# Designing a minibinder for an Imm30 family immunity protein

The target is an Imm30 family immunity protein from Acinetobacter calcoaceticus.

Target sequence: MQAIDTALAEFMAFNDPSVIRPLIRLIEDSAQYDEAIFSIIHSIESFDDDVYISEALKELPYLVHKSPKWADILFMRILNSDSARECMIEKLYLASSEIKSAVLWAVTKINERSPKFLEKTLSIMVVAKRCL

Starting binder sequence: MTKSEEFKEILEILREMYEKFGYDDAKELKNLLKALEFLKRKFQFENDDELEKFIKYIKKKIKEAQQ

Modelled complex:
Amino acid sequence: MQAIDTALAEFMAFNDPSVIRPLIRLIEDSAQYDEAIFSIIHSIESFDDDVYISEALKELPYLVHKSPKWADILFMRILNSDSARECMIEKLYLASSEIKSAVLWAVTKINERSPKFLEKTLSIMVVAKRCL
Amino acid sequence: MTKSEEFKEILEILREMYEKFGYDDAKELKNLLKALEFLKRKFQFENDDELEKFIKYIKKKIKEAQQ
């Protein structure tokens, strides 16, 4: 707990988007304390959505494989932010097949649990399903 | 992709989600209806018989779930 907070303060002092991907790599479903993972999430969310979403999408394929629980939570937080969600849709247009597949997996899992987010995921599903 | 093609793709996705995931309580069905109504508003220039039939069907299912 204290060690993670200290490391985050040191990373965030740089205000450099390049820390976003390494920070996401610290996220683990096996983590004993959810609060530590939420501290990481809050830190990456403090960046401008353009840079945050760009870097998060690059790591999403890794995250869904390594820590699917936290990938789901992170994705739901993106859906609940109008700015982040719109940014993701725009960037998804040019994303790799690997990134599109990870996004489609996340959206499908969310909509399987509940149609609450169905409206918010429509454009995402269309863009992510295109094997362009 | 044309707006007509996008509309048809979204409608099929919504139909697949309903059939595959089995949304069946009133709250779930109301959320599906909201997505269908959103689709209808987004493509204002077309009234699609399939969309209207699906909306009517879901409204019927909501009434049944509330009984």

Every structure and outcome here is a computed prediction, with no affinity measurements behind it.

## Variant 1: F21→M and K42→S

With the binder changes F21→M and K42→S, predicted affinity falls sharply. In the starting design, F21 in helix 1 rests against the target's N111 and E112, while K42 in helix 2 forms a hydrogen bond to the target's S123. The variant cannot be placed reliably on the target, so its contacts are unknown. Losing either the broad ring or the lysine's reach could be responsible. The starting design is kept.

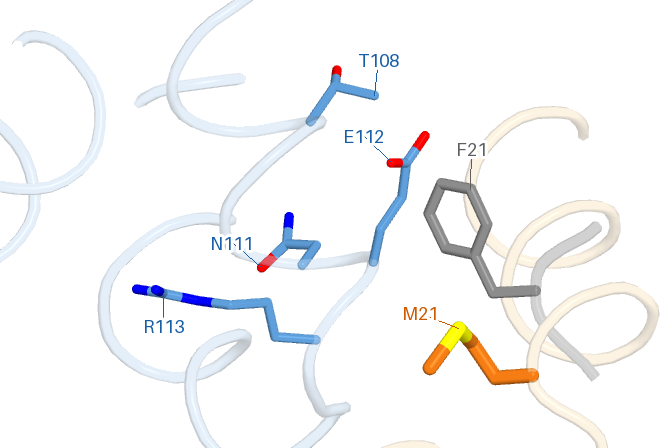
F21→M beside target residues T108, N111, E112 and R113, with the old side chain gray, the new one orange and the target's residues blue. Throughout, dashed lines are the polar contacts of just the one model drawn; the description keeps to bonds found in a majority of the models.

## Variant 2: L14→F and K42→R

The combination of L14→F and K42→R underperforms the starting design in silico and is dropped. In helix 1, F14 meets the same target leucines as L14 did, L118 and L122. R42 loses the hydrogen bond and only grazes the target's L122 and S123. New contacts elsewhere, including a hydrogen bond from binder E28 to target S114, do not compensate. The ring may fit less well between the leucines, or the lost bond may matter.

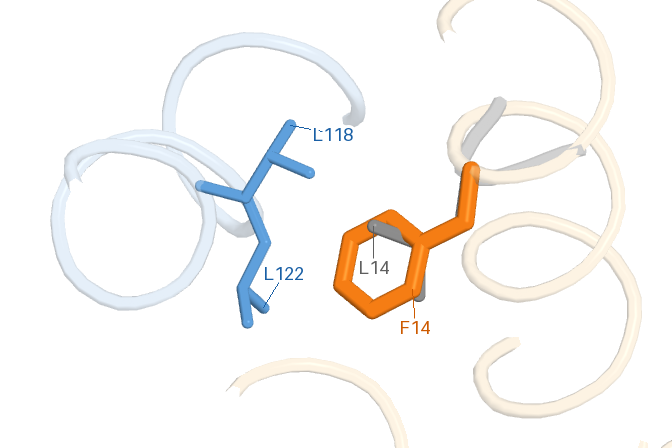
L14→F with the target's L118 and L122.

## Variant 3: N31→Q and F38→W

N31→Q and F38→W, both in helix 2, are together favored by the calculation. Q31 keeps the asparagine's contacts with the target's P115 and K116. W38 lies against target E119 and L122, as phenylalanine did, and adds a hydrogen bond to E119. Binder E9, I13 and M17 also gain contacts with target V126, L122 and L118, respectively.

Tryptophan offers both a nonpolar face and an NH donor, a plausible match for a leucine beside a glutamate, although neither change is tested alone. Both are carried forward in the new best design so far.

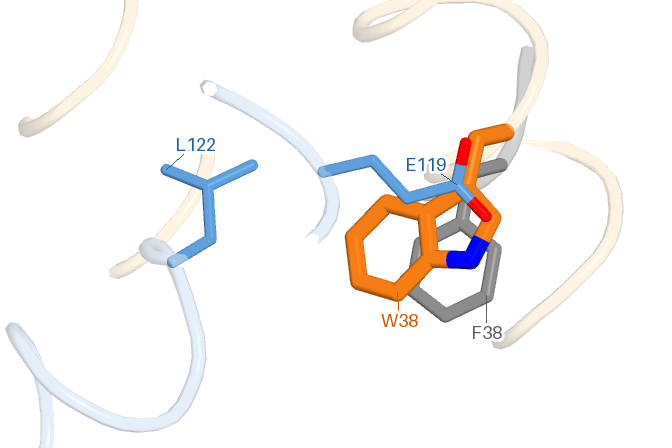
F38→W with the target's E119 and L122.

## Variant 4: K60→R

K60→R is predicted to be neutral. This position lies in binder helix 3, and neither side chain makes lasting contact with the target. Exchanging one positive residue for another away from the interface would be expected to do little. K60 stays.

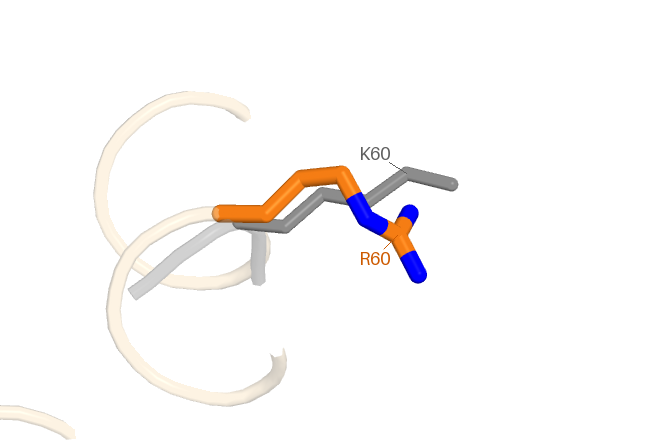
K60→R, with no target residue close enough to be drawn.

## Variant 5: L32→F and W38→V

For L32→F with W38→V, the predicted effect is negative. In helix 2, L32 only brushes the target's P115 and L118, whereas F32 sits firmly against L118. V38 still touches target E119 but loses the hydrogen bond to it and the contact with L122. Binder I13 also loses L122, although K42 regains its bond to target S123.

Valine is short and has no side-chain donor, so the result fits a need for a large residue at 38, though F32 may share the blame. Neither change is kept.

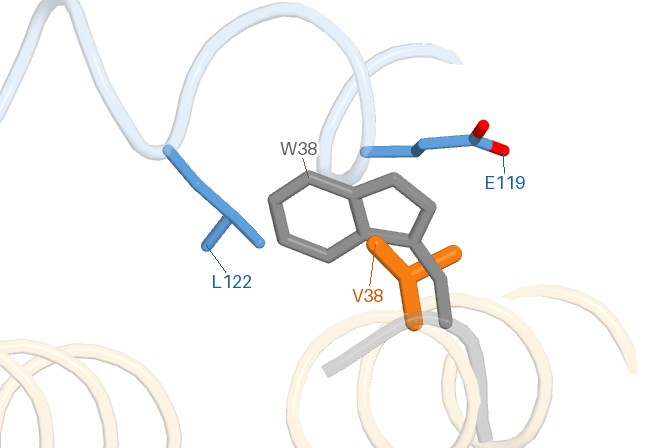
W38→V with the target's E119 and L122.

## Variant 6: E16→Q and F21→M

Making E16→Q and F21→M in helix 1 is predicted to be strongly deleterious. In the best design so far, E16 forms a salt bridge with the target's K129, and F21 covers the target's T108, N111 and E112. The calculation finds no dependable binding arrangement for the variant, which is discarded. Neutral glutamine cannot form a salt bridge, but this is also another large loss involving F21→M, so the cost of E16→Q remains uncertain.

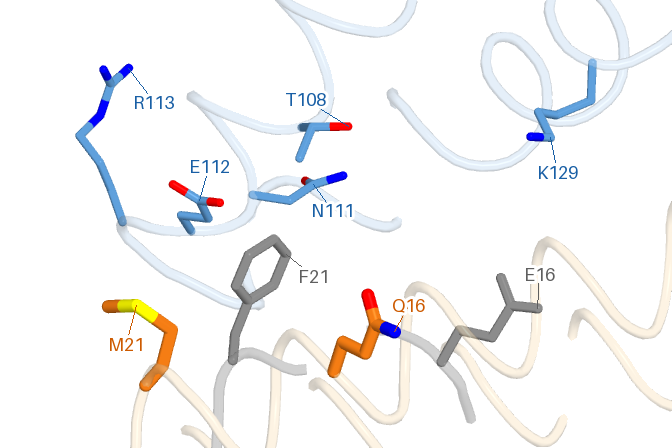
F21→M and E16→Q with the target's T108, N111, E112, R113 and K129.

## Variant 7: E28→R

The single change E28→R is heavily disfavored by the calculation. Both side chains touch the target's P115 from helix 2. The arginine even adds a hydrogen bond to the backbone of target R113, and binder Q31 gains one to target S114, so the contacts do not explain the loss. One possibility is electrostatic: the change replaces a negative charge with a positive one near the target's R113 and K116. E28 is retained.

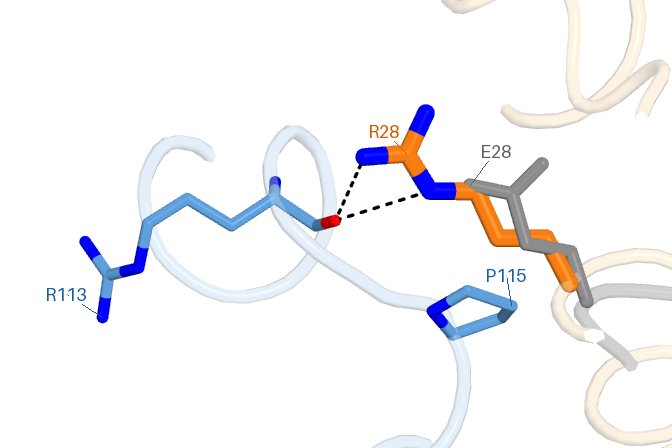
E28→R with the target's R113 and P115.

## Variant 8: E9→A and K20→R

Predicted affinity rises with E9→A and K20→R, both in helix 1. A9 touches the target's V126, as the glutamate did, and R20 has the same marginal contact with target T108 as the lysine. The contacts therefore offer no clear explanation. Alanine favors helices and avoids putting a charge against a nonpolar valine, which might help, but the gain belongs to the pair. This variant becomes the best design so far.

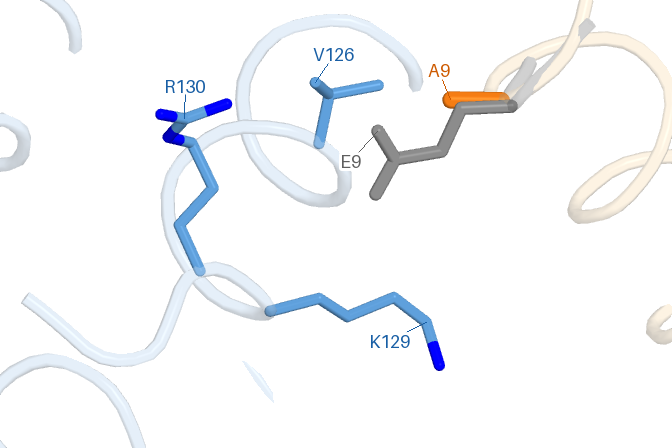
E9→A with the target's V126, K129 and R130.

## Variant 9: F21→M and K34→A

Pairing F21→M with K34→A has a large negative predicted effect. Where F21 spans the target's T108, N111 and E112, M21 holds only E112. In helix 2, alanine removes the faint contact between K34 and target E119, along with a positive charge near that glutamate. The shrunken contact at 21 suggests that a slim, flexible methionine cannot replace a flat ring here, although K34→A may contribute. Both changes are set aside.

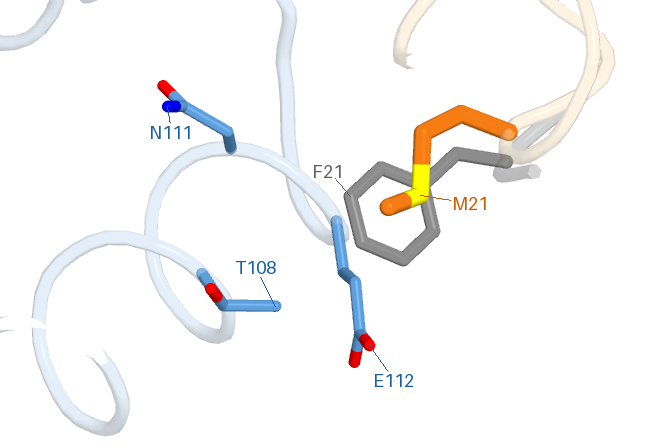
F21→M with the target's T108, N111 and E112.

## Variant 10: E19→K and E28→D

The variant carrying E19→K and E28→D underperforms the best design so far in silico. Position 19 in helix 1 has no persistent target contact with either residue, and D28 touches the target's P115 just as E28 does. The contacts leave the decline unexplained. Aspartate keeps the negative charge but is shorter and less suited to a helix, while K19 reverses a charge on the binder's surface. Either could matter, and both glutamates remain.

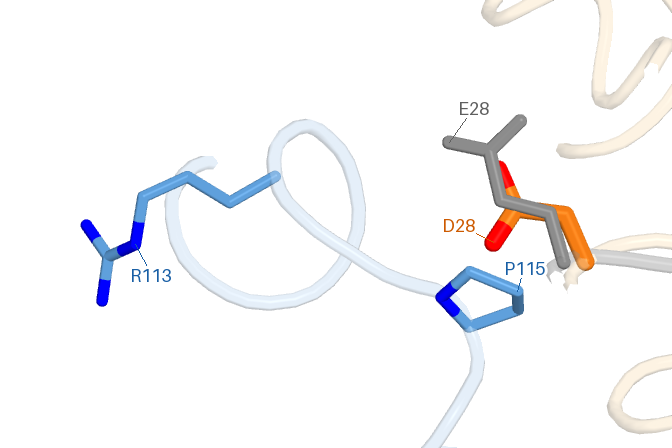
E28→D with the target's R113 and P115.

## Variant 11: A35→M

A35→M is predicted to be deleterious. The alanine in helix 2 sits against the target's L118, and methionine extends to E119 as well. Meanwhile, binder W38 loses both its hydrogen bond and its packing with E119, and binder M17 loses L118 while gaining target N111. Binder Q31 gains a hydrogen bond to the backbone of target K116. The larger side chain appears to crowd its neighbors out of more useful contacts, so A35 is kept.

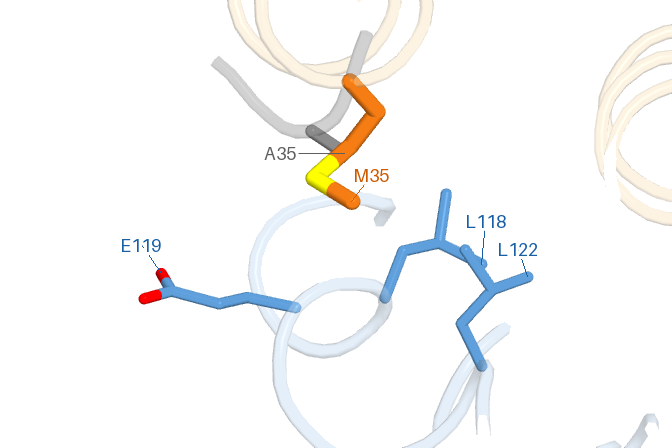
A35→M with the target's L118, E119 and L122.

## Variant 12: F21→V and K34→Y

Predicted affinity falls steeply when F21→V is combined with K34→Y. Like methionine, valine at 21 keeps the target's E112 but loses T108 and N111. Y34 only skims target E119, as the lysine does, and binder M17 again trades target L118 for N111. Neither change is adopted.

Every replacement of F21 has now come with a large predicted loss, whatever its partner change. None isolates F21, but together they suggest that its broad ring anchors this end of the interface.

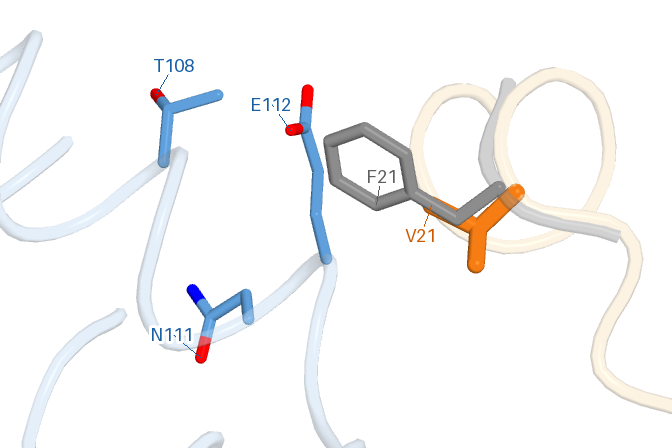
F21→V with the target's T108, N111 and E112.

## Variant 13: R20→N

On its own, R20→N has a negative predicted effect. Asparagine loses the arginine's light contact with the target's T108, and the salt bridge between binder E16 and target K129 disappears, although binder M17 gains target N111. Position 20 lies about one helical turn from E16, so a long, positive side chain may help hold that glutamate in place. Asparagine is also a poorer helix former. R20 stays.

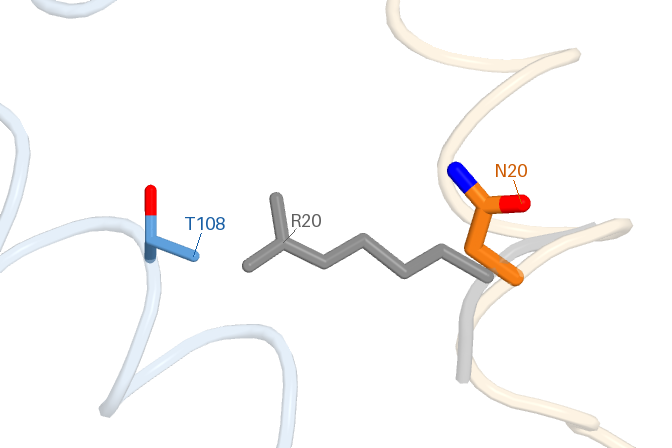
R20→N with the target's T108.

## Variant 14: I10→L

The calculation disfavors I10→L. In the best design so far, I10 in helix 1 rests against the target's L122. Leucine touches V126 too, but binder M17 loses its contact with target M125. The two side chains have the same size and differ in where they branch, so leucine's shape may disturb the packing farther along the helix. The change is not carried forward.

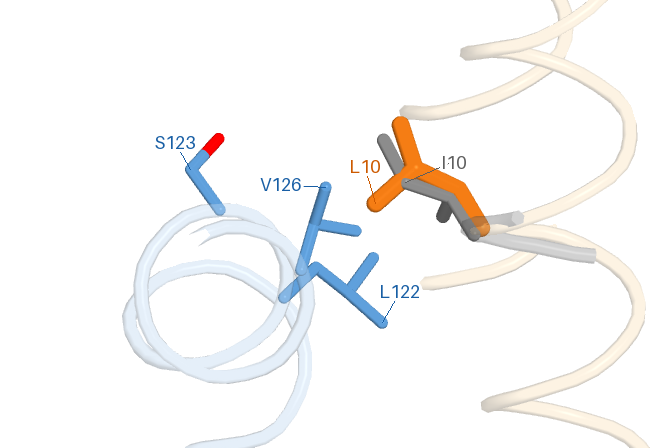
I10→L with the target's L122, S123 and V126.

## Variant 15: Q31→E

Q31→E leaves predicted affinity essentially unchanged. Glutamate has nearly the same shape as glutamine and makes the same contacts with the target's P115 and K116. A negative charge beside a lysine might seem attractive, but no salt bridge appears, and charges exposed to water often contribute little. Q31 is kept.

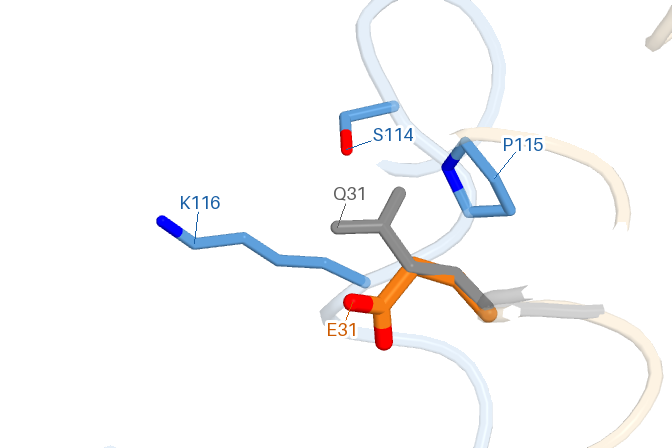
Q31→E with the target's S114, P115 and K116.

## Variant 16: I10→M

With I10→M, the variant outperforms the best design so far in silico. Methionine keeps the contact with the target's L122 and extends across S123 and V126, while binder L32 settles against target L118. Leucine also reached V126, so that contact alone cannot account for the gain. The unbranched, flexible methionine probably follows this surface more closely, and it does so without costing M17 its contact with target M125. The change is kept.

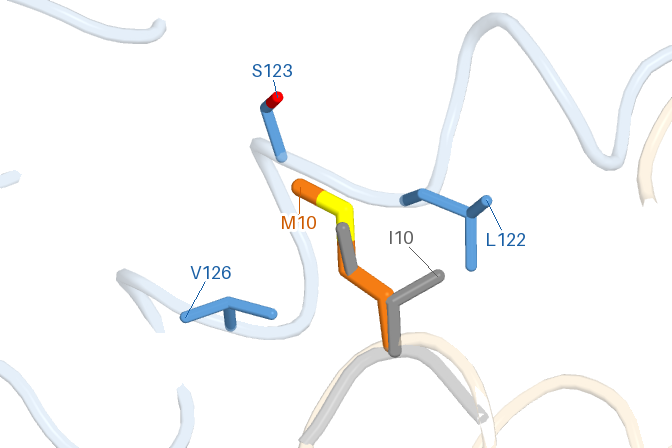
I10→M with the target's L122, S123 and V126.

## The final design

Variant 16 is the best design overall, carrying E9→A, I10→M, K20→R, N31→Q and F38→W. Its predicted affinity is far above that of the starting design, and its interface is modelled with confidence.

Final binder sequence: MTKSEEFKAMLEILREMYERFGYDDAKELKQLLKALEWLKRKFQFENDDELEKFIKYIKKKIKEAQQ

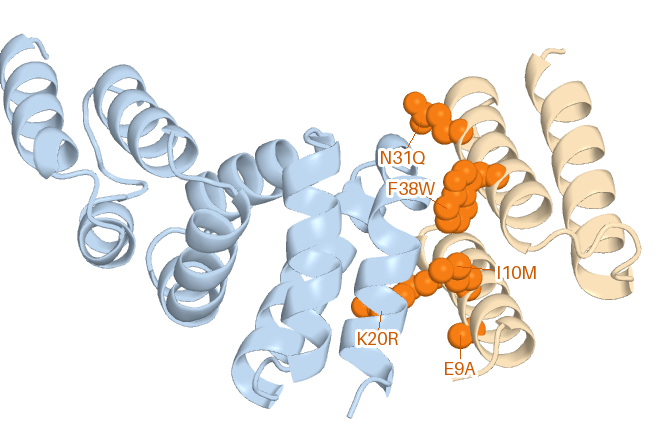
The whole final complex, with the target pale blue, the binder pale orange and the side chains that differ from the start as orange spheres.

## What this target wants from a binder

The predictions favor nonpolar side chains over the target's L118, L122, M125 and V126, supplied by binder M10, I13, L14, M17, L32 and A35. Shape matters within this patch: position 10 does best with flexible methionine, and position 35 with small alanine.

Large aromatic residues flank this patch. Binder F21 covers target T108, N111 and E112, with Y23 hydrogen bonding to the N111 backbone, and W38 combines packing against target L122 with a hydrogen bond to E119. The support for F21 and W38 comes from paired changes. At the edges, the predictions favor keeping binder E16 opposite target K129, a long positive residue at 20, and glutamate at 28 beside target P115. Position 31 accepts glutamine or glutamate.

The calculations argue against replacing the rings at 21 and 38 with smaller side chains, adding bulk at 35, or using leucine at 10, asparagine at 20 or arginine at 28. An added contact is no guarantee of higher predicted affinity, particularly when a neighbor loses its own.